# An antibody against the acidic face of acyl carrier protein

A leucine juts from a helix of acyl carrier protein, its greasy side chain flanked by aspartates and glutamates. That mixed surface was the target for an antibody Fv, a pair of heavy and light variable domains. All structures here were modeled, so read every effect on binding as a prediction rather than a measurement.

Target sequence: MAATQEEIVEGLAEIVNEIAGIPTEDVQLDKSFTDDLDVDSLSMVEVVVAAEERFDVKIPDEDVKNLKTVGDAADYILKHQA

Starting antibody: VH: QVQLVQSGAEVKKPGSSVKVSCKASGYTSSRSMFSWVRQAPGQGLEWIGGILLLFLTANYNAKFQGRVTITVDKSTTTAYMELSSLRSEDTAVYFCARHTFSIKLVGGYVWGQGTTVTVSS VL: DIQMTQSPSSLSASVGDRVTITCKASQSNIYWFAWYQQKPGKAPKFLIYAATNRPSGVPDRFSGSGSGTDFTLTISSLQPEDFATYFCQQRRRSLYTFGQGTKLEIK

Structure prediction before any mutation:
């Protein structure tokens, strides 16, 4: 079963909290990983790896570079899950 | 098998700079970080900084900020560390290390053989 | 930045002994924690990752434990090849810090 957008955002918030220590309530669609949430580039790679496992998607490295906001990541996952 | 081969020993005068290379043989994922760590004689390990291949972003220990530059040549899979304004306390063995971020690649962390840099008058 | 303090700084022990080395972080937000073994004139060797996981090829007498600020490396029965210096390492964000090292010597 494909996850809803809400389920994806909740999952991303849990992942970002676990990896970077950011409160889950701060992880919202319009927030930038780097500028708003202070997620560094190394933590971003870990978030991507965790998201790939959690949502059973593959995110090619060229697409990772384009995931600037939580919304970008959620849209990518929503589009590319089965 | 992946190996990291570093450039040879260097003897430098105070005030000069040194550039150490670290070539990875075999496959290196873009989700890899090359780190530089030094060890002065009889001392512990000191992380200098590292560069993440995916974003080509370098991060540095604040102690070295302004004196160190870490780069990578993706075409040759070779990382470089350049340390400027050398002082005698920079005399150390400089190690490169590679870490690959993957759920399934637990054993992807490797070290180079080390490069001795001696700073003396 | 997070400081890592190892205890003890040095330790004398006999073959067959159980040895415990501790590492205390100045803050609890450790995202990555590892232990390394280093013999004189050699590069460090990766011993334990993510605080508790032992990579292939590392003997099962080595175990890691801990969370938060307190981490422990245990060697259940020392062998002659285990006499070395041990370092802990943490990562928070993109910054790595090593502990000062624990030298394990033969008694």
């Amino acid at each position: 079963m494909a996850a809803t957008q809400e389920e994806i955002v909740e999952g991303l918030a849990e992942i970002v909290n676990e990896i970077a220590g950011i409160p889950t309530e701060d992880v919202q669609l319009d927030k930038s990983f780097t500028d708003d949430l202070d997620v560094d580039s190394l933590s971003m790679v870990e978030v991507v790896v965790a998201a790939e496992e959690r949502f059973d998607v593959k995110i090619p490295d060229e697409d990772v570079k384009n995931l600037k906001t939580v919304g970008d990541a959620a849209d990518y996952i929503l589009k590319h899950q089965a | 098998q992946v190996q990291l081969v570093q450039s040879g020993a260097e003897v430098k005068k105070p005030g000069s700079s040194v550039k150490v290379s670290c070539k990875a043989s075999g496959y290196t994922s873009s989700r890899s970080m090359f780190s530089w760590v030094r060890q002065a004689p009889g001392q512990g390990l000191e992380w200098i900084g590292g560069i993440l291949l995916l974003f080509l972003t370098a991060n540095y220990n604040a102690k070295f900020q302004g004196r160190v530059t870490i780069t990578v040549d993706k075409s040759t899979t070779t990382a470089y560390m350049e340390l400027s304004s050398l002082r005698s306390e920079d005399t150390a063995v400089y190690f490169c290390a590679r870490h690959t971020f993957s759920i399934k690649l637990v054993g992807g962390y490797v070290w180079g053989q080390g490069t001795t840099v001696t700073v003396s008058s | 930045d997070i400081q890592m303090t190892q205890s003890p700084s040095s330790l004398s022990a006999s073959v067959g002994d159980r040895v415990t080395i501790t590492c205390k972080a100045s803050q609890s937000n450790i995202y990555w924690f590892a232990w390394y073994q280093q013999k004189p004139g050699k590069a460090p060797k990766f011993l334990i990752y993510a605080a508790t996981n032992r990579p292939s090829g590392v003997p099962d007498r080595f175990s890691g434990s801990g969370s938060g600020t307190d981490f422990t490396l245990t060697i259940s029965s020392l062998q002659p090849e285990d006499f070395a210096t041990y370092f802990c390492q943490q990562r928070r964000r993109s910054l790595y810090t090593f502990g000062q090292g624990t030298k394990l010597e033969i008694k």

Numbering runs sequentially along each chain, not by an antibody scheme. Antibody residues are labeled heavy-chain or light-chain, and the rest belong to the target.

At the start, both chains surrounded that leucine, Leu42. The heavy chain also reached across Val45 to Glu52 and Asp61, while the light chain met Asp38 and Asp40.

## The surface from Val45 to Asp61

The first design changed heavy-chain leucine 54, which lay against Asp61, to tyrosine, and heavy-chain phenylalanine 101, which covered Leu42, Val45 and Glu46, to isoleucine. Predicted affinity declined, so the starting antibody remained the working design. The tyrosine added Val64 and a hydrogen bond to the Asp61 backbone, and the isoleucine kept the old partners. Heavy-chain Phe55 traded Lys65 for Val45, suggesting that the added bulk disturbed its loop.

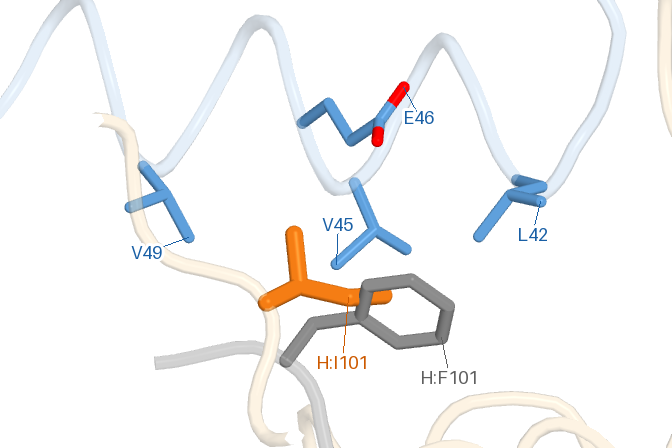
Heavy-chain phenylalanine 101 (gray) to isoleucine (orange), with target Leu42, Val45, Glu46 and Val49 in blue. Each close-up shows one of several predicted models, with close polar atoms joined by dashes; only those that persist from model to model count as bonds in the text.

Next, heavy-chain arginine 31 became glutamate and light-chain tyrosine 31 became phenylalanine. The arginine had touched Val45, formed salt bridges with Glu52 and Asp61, and hydrogen-bonded to the Ile59 backbone; the tyrosine had rested on Ile19, Ala20 and Gly21. Following these changes, modeled binding was sharply reduced, and the antibody could not be placed reliably. Repulsion between the glutamate and the target's acids was a plausible cause.

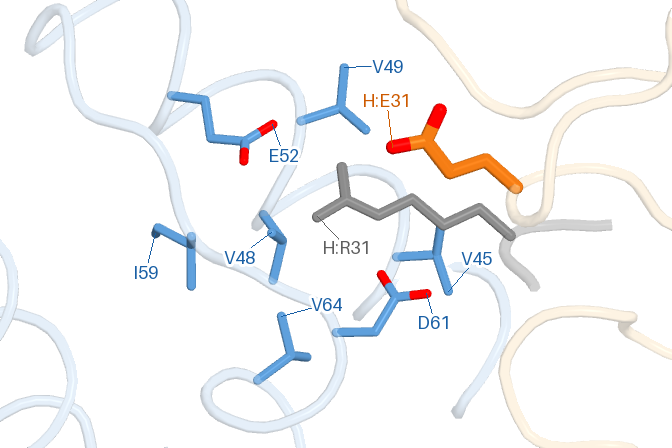
Heavy-chain arginine 31 to glutamate, with Glu52, Ile59 and Asp61.

Another design changed heavy-chain leucine 54, on Asp61, to isoleucine; heavy-chain lysine 104, without a steady partner, to proline; and light-chain arginine 93, bonded to the side chain and backbone of Asp38, to lysine. Predicted binding was higher, and this became the working design. The isoleucine added Val64, and heavy-chain Phe55 gained Val45 and Val64. The new lysine lost the backbone bond but kept the salt bridge and touched Asp40. Better hydrophobic packing or a stiffer proline-bearing loop may have helped.

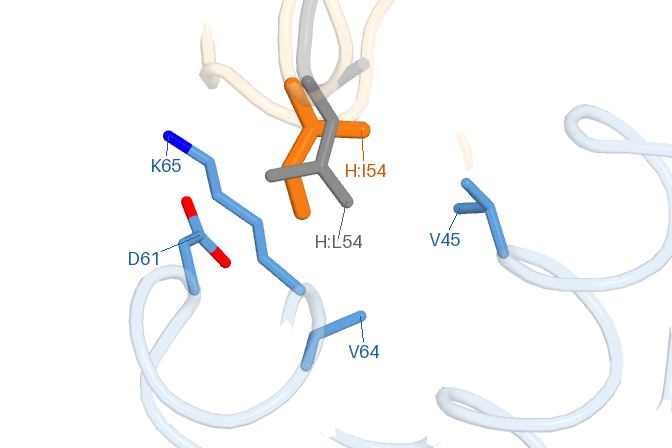
Heavy-chain leucine 54 to isoleucine, with Val45, Asp61, Val64 and Lys65.

## Around Ser41 and along its helix

Heavy-chain leucine 52, against Ser41 and Val45, then became valine, and heavy-chain serine 102, grazing Val49, became aspartate. The modeled complex seemed about as tightly bound, and neither change was kept. The valine shifted to Leu42 and the aspartate found no lasting partner, so one hydrophobic contact perhaps stood in for another.

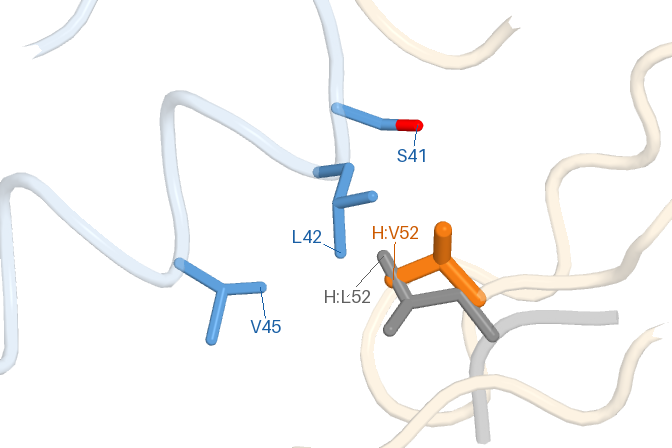
Heavy-chain leucine 52 to valine, with Ser41, Leu42 and Val45.

Three heavy-chain changes came together: methionine 33, on Leu42, to aspartate; phenylalanine 34, with no steady contact, to tyrosine; and phenylalanine 55, spanning Ser41, Val45, Val64 and Lys65, to leucine. The complex was predicted to be far less stable. The new leucine only brushed Ser41 and Lys65, while the aspartate sat against Leu42. Losing the ring's coverage and pressing a charge onto a greasy residue could both have been costly.

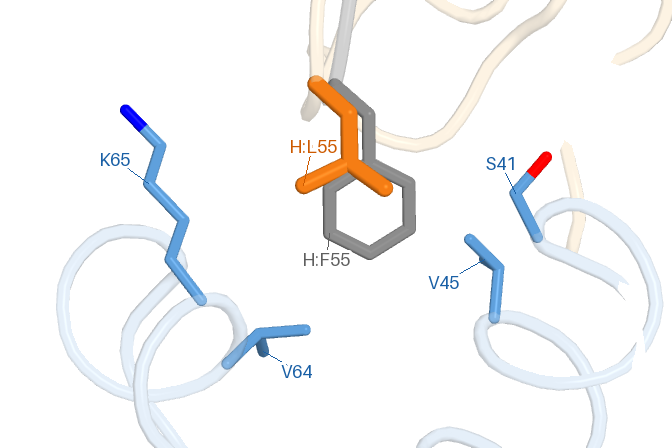
Heavy-chain phenylalanine 55 to leucine, with Ser41, Val45, Val64 and Lys65.

Histidine replaced both heavy-chain arginine 31, the partner of Glu52 and Asp61, and heavy-chain threonine 57, which skimmed Ser41. For this variant, computed affinity declined steeply. Heavy-chain His31 lay on Val45 and Val49 without the salt bridges or the Ile59 bond, probably the main loss, since heavy-chain His57 still skimmed Ser41.

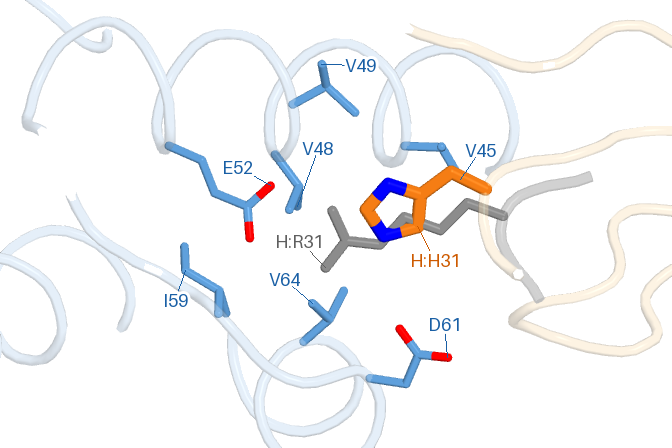
Heavy-chain arginine 31 to histidine, with Val45, Val49, Glu52 and Asp61.

## The Val64 patch and the Asp38 loop

The next design changed heavy-chain isoleucine 54, on Asp61 and Val64, to valine, and light-chain lysine 93, on Asp38 and Asp40, back to arginine. Predicted binding was greatly reduced. The valine missed Val64, and the arginine held Asp38 but lost Asp40. Reach toward Val64 may have mattered, though such small differences hardly explained so large a drop.

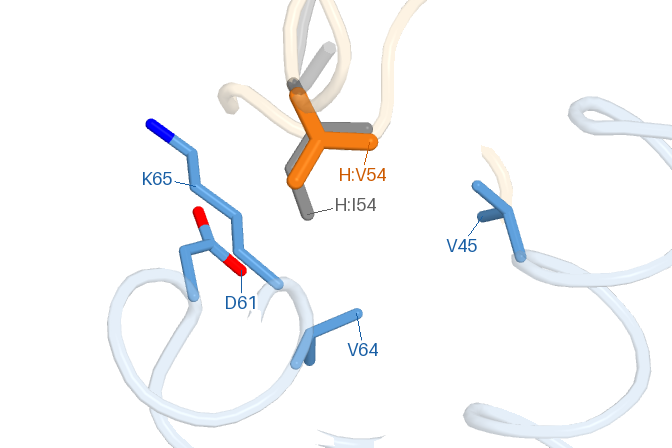
Heavy-chain isoleucine 54 to valine, with Asp61 and Val64.

Heavy-chain isoleucine 54 was then returned to leucine, alongside heavy-chain threonine 57, near Ser41, to histidine and light-chain serine 94, hydrogen-bonded to Asp40, to lysine. For this combination, modeled binding was lower. The leucine swapped Val64 for Lys65, heavy-chain Phe55 lost both valines, and the histidine stayed marginal. The new lysine touched Asp40 without the hydrogen bond, so both chains may have lost some grip.

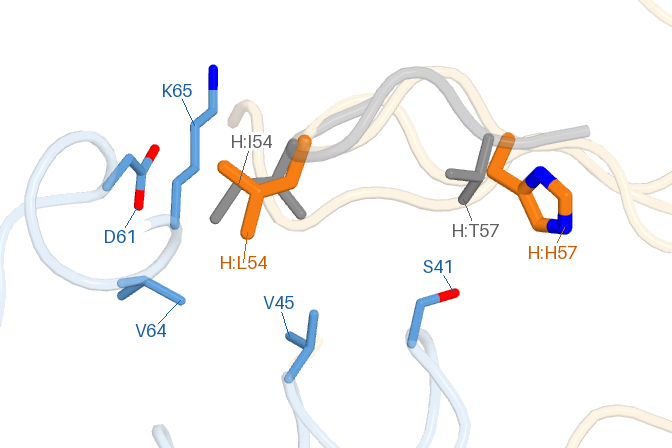
Heavy-chain isoleucine 54 to leucine and threonine 57 to histidine, with Ser41, Val64 and Lys65.

## The rings around Leu42

One design combined heavy-chain arginine 31 to phenylalanine, heavy-chain phenylalanine 101 to leucine and light-chain tyrosine 96 to arginine. The original arginine had bridged Glu52 and Asp61, and both original rings had touched Leu42. The complex seemed far more loosely bound in the prediction, with no trustworthy arrangement to inspect. Removing the salt bridges and putting a charge beside Leu42 were both likely liabilities.

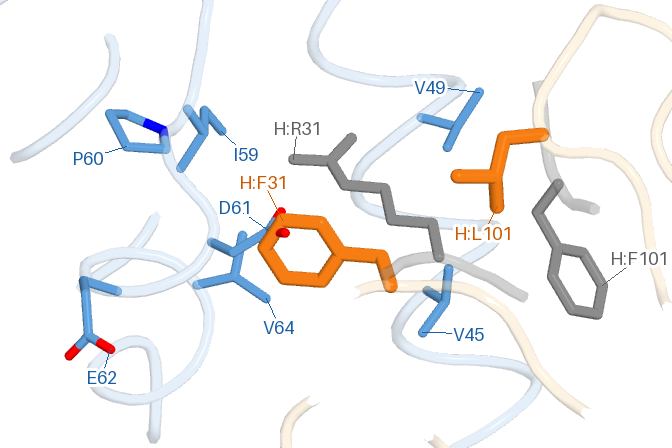
Heavy-chain arginine 31 to phenylalanine and phenylalanine 101 to leucine, overlaid on the earlier design's pose, with Val45, Val49 and Asp61.

Leucine next replaced heavy-chain phenylalanines 55 and 101, which lay over Val64 and Leu42 respectively, while heavy-chain isoleucine 103, on Val49 and Glu53, became lysine. The resulting complex was expected to be less stable. Heavy-chain Leu101 kept the ring's partners, but heavy-chain Leu55 scarcely reached the target. The lysine's new salt bridge to Glu53 apparently could not repay the lost packing.

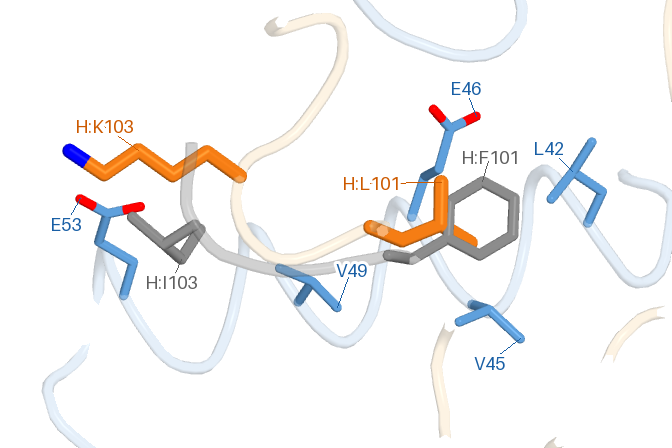
Heavy-chain phenylalanine 101 to leucine and isoleucine 103 to lysine, with Leu42, Val49 and Glu53.

Light-chain tryptophan 32, which had no regular contact, became histidine, and light-chain tyrosine 96, against Leu42, became phenylalanine. Predicted affinity improved, and both changes entered the working design. The histidine also lacked a steady partner and the phenylalanine stayed on Leu42, so the contacts did not explain the gain. A ring without a hydroxyl may simply have suited the leucine better.

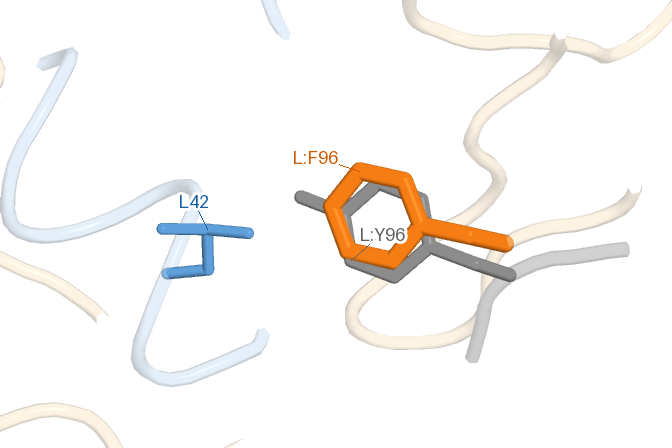
Light-chain tyrosine 96 to phenylalanine, with Leu42.

## From Asp40 to Val49

The following design changed light-chain lysine 93, salt-bridged to Asp38, to histidine, and light-chain serine 94, hydrogen-bonded to Asp40 through backbone and side chain, to tyrosine. Computed binding was reduced. The histidine made only glancing contacts, and the tyrosine settled on Leu42. Extra packing seemed a poor exchange for polar bonds to this acidic loop.

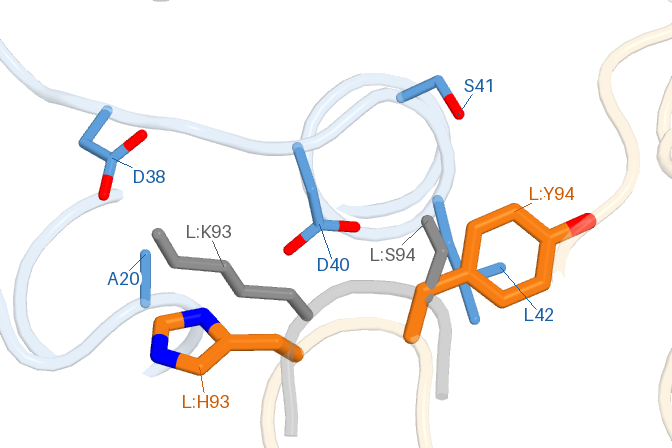
Light-chain serine 94 to tyrosine and lysine 93 to histidine, with Asp38, Asp40 and Leu42.

Heavy-chain methionine 33, on Leu42, became leucine, while tyrosine replaced heavy-chain histidine 99, without a steady contact, and heavy-chain serine 102, at the edge of Val49. Predicted binding was roughly steady, and the working design stood. Each new residue behaved like its predecessor, although heavy-chain Ile103 lost Val49 and Glu53. Leu42 appeared to accept either hydrophobic neighbor.

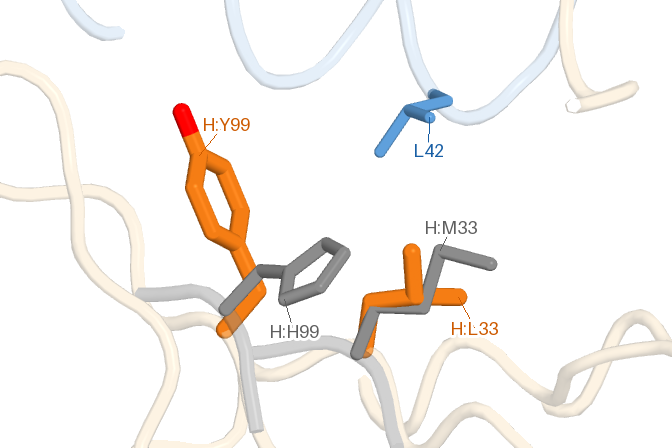
Heavy-chain methionine 33 to leucine and histidine 99 to tyrosine, with Leu42.

Heavy-chain serine 102 to tyrosine was tried again, now with two changes to rings touching Leu42: heavy-chain phenylalanine 101 to leucine and light-chain phenylalanine 96 back to tyrosine. The modeled complex was much less stable. The Leu42 contacts survived and heavy-chain Tyr102 leaned on Val49, but heavy-chain Ile103 lost its partners and heavy-chain Phe55 left Val64. Several packing losses may have added up.

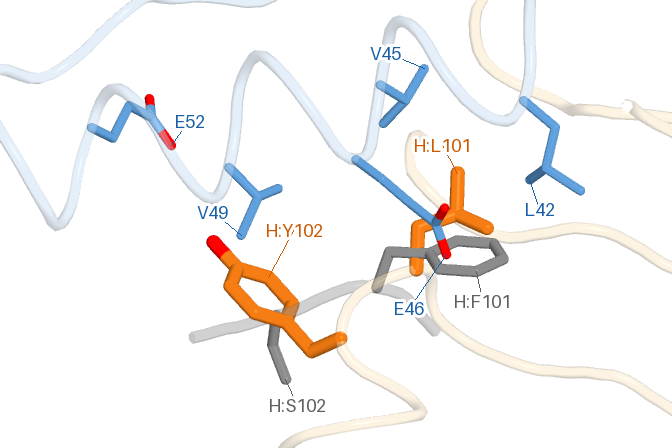
Heavy-chain phenylalanine 101 to leucine and serine 102 to tyrosine, with Leu42, Val45 and Val49.

## The flanks at Asp61 and Ala20

Heavy-chain arginine 31, between Glu52 and Asp61, became lysine, and light-chain phenylalanine 96, on Leu42, became methionine. For this variant, predicted affinity fell sharply. The lysine preserved the salt bridges and the Ile59 bond, whereas the methionine hardly reached Leu42 and heavy-chain Thr57 lost its bond to Ser41. The missing ring could have been responsible, as could the loss of arginine's broad, flat charged group.

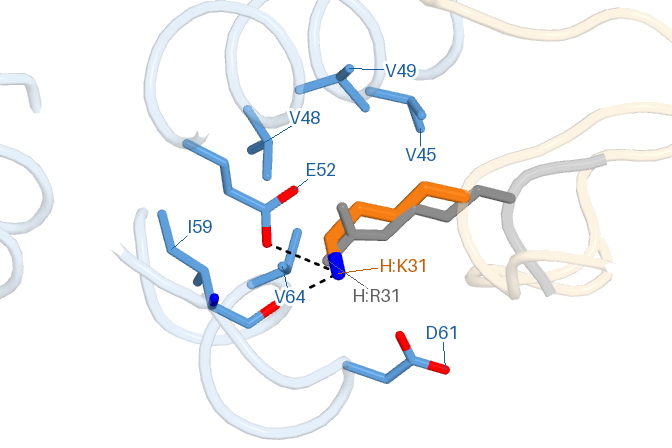
Heavy-chain arginine 31 to lysine, with Glu52, Ile59 and Asp61.

Another design changed heavy-chain isoleucine 54, on Asp61 and Val64, to methionine, and light-chain tyrosine 31, on Ala20, to glutamine. Following these changes, modeled binding was reduced. The methionine added Val45 and the glutamine hydrogen-bonded to the Ala20 backbone, but heavy-chain Phe55 lost Val64. The flexible replacements perhaps cost more to hold in place than their contacts returned.

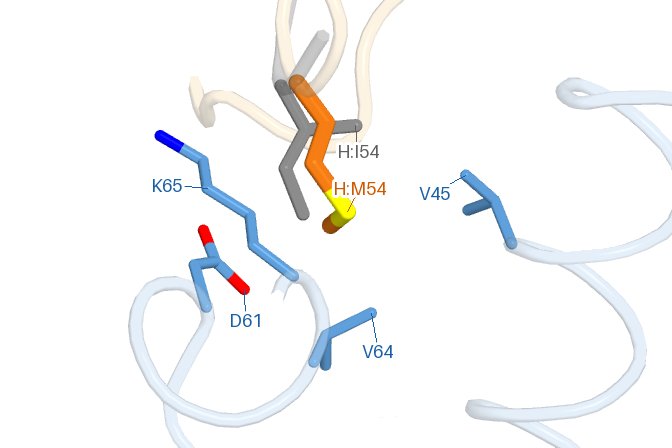
Heavy-chain isoleucine 54 to methionine, with Val45, Asp61 and Val64.

Light-chain tyrosine 31, on Ala20, was also changed to histidine, together with light-chain serine 94, bonded to Asp40, to glycine. Predicted binding was lower. The histidine touched Ile19 and Ala20, while the glycine kept only the backbone bond to Asp40. Losing the serine's hydroxyl and loosening the loop may have outweighed the extra contact.

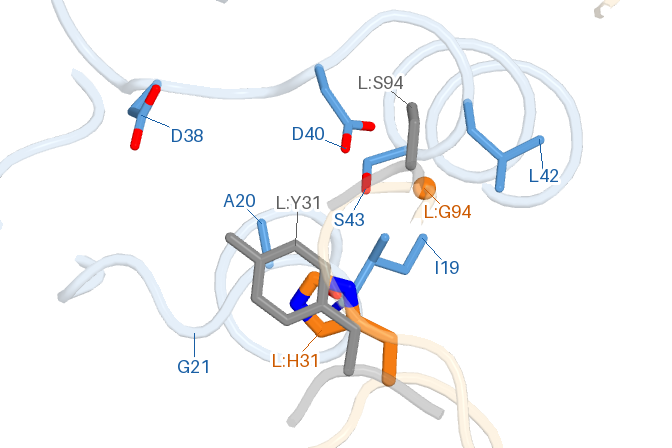
Light-chain tyrosine 31 to histidine and serine 94 to glycine, with Ile19, Ala20 and Asp40.

## The whole interface

The best design carried heavy-chain leucine 54 to isoleucine and lysine 104 to proline, plus light-chain tryptophan 32 to histidine, arginine 93 to lysine and tyrosine 96 to phenylalanine. It was predicted to bind far better than the start, with a confidently modeled interface.

Final antibody: VH: QVQLVQSGAEVKKPGSSVKVSCKASGYTSSRSMFSWVRQAPGQGLEWIGGILLIFLTANYNAKFQGRVTITVDKSTTTAYMELSSLRSEDTAVYFCARHTFSIPLVGGYVWGQGTTVTVSS VL: DIQMTQSPSSLSASVGDRVTITCKASQSNIYHFAWYQQKPGKAPKFLIYAATNRPSGVPDRFSGSGSGTDFTLTISSLQPEDFATYFCQQRRKSLFTFGQGTKLEIK

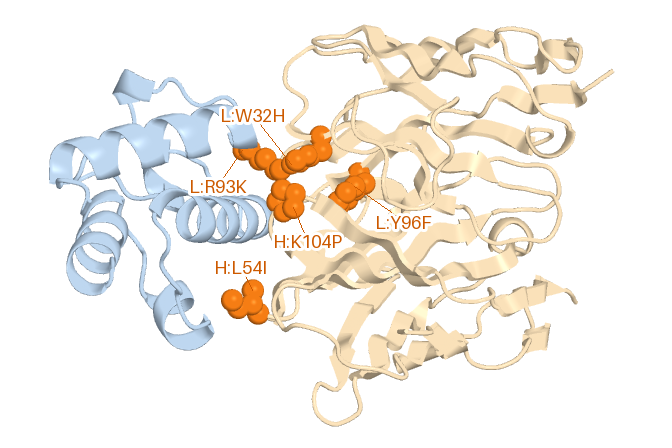
The final complex, with the target pale blue, the antibody pale orange and side chains that differ from the start as orange spheres.

The predictions favored a hydrophobic center, with phenylalanine at heavy-chain 101 and light-chain 96 against Leu42, supported by nonpolar side chains at heavy-chain 33 and 52. Over Val64, they favored heavy-chain Ile54 beside heavy-chain Phe55. Around these patches, they preferred specific partners for the acids: heavy-chain Arg31 for Glu52 and Asp61, light-chain Lys93 for Asp38 and light-chain Ser94 for Asp40. Light-chain Arg91, never varied, paired with Glu46.

Because changes always came in groups, these preferences remained inferences. Still, every design that replaced heavy-chain Arg31 was predicted to fare far worse, even the one with lysine. The models also argued against trimming the central rings, introducing charges against Leu42 and giving up the polar bonds to Asp38 and Asp40.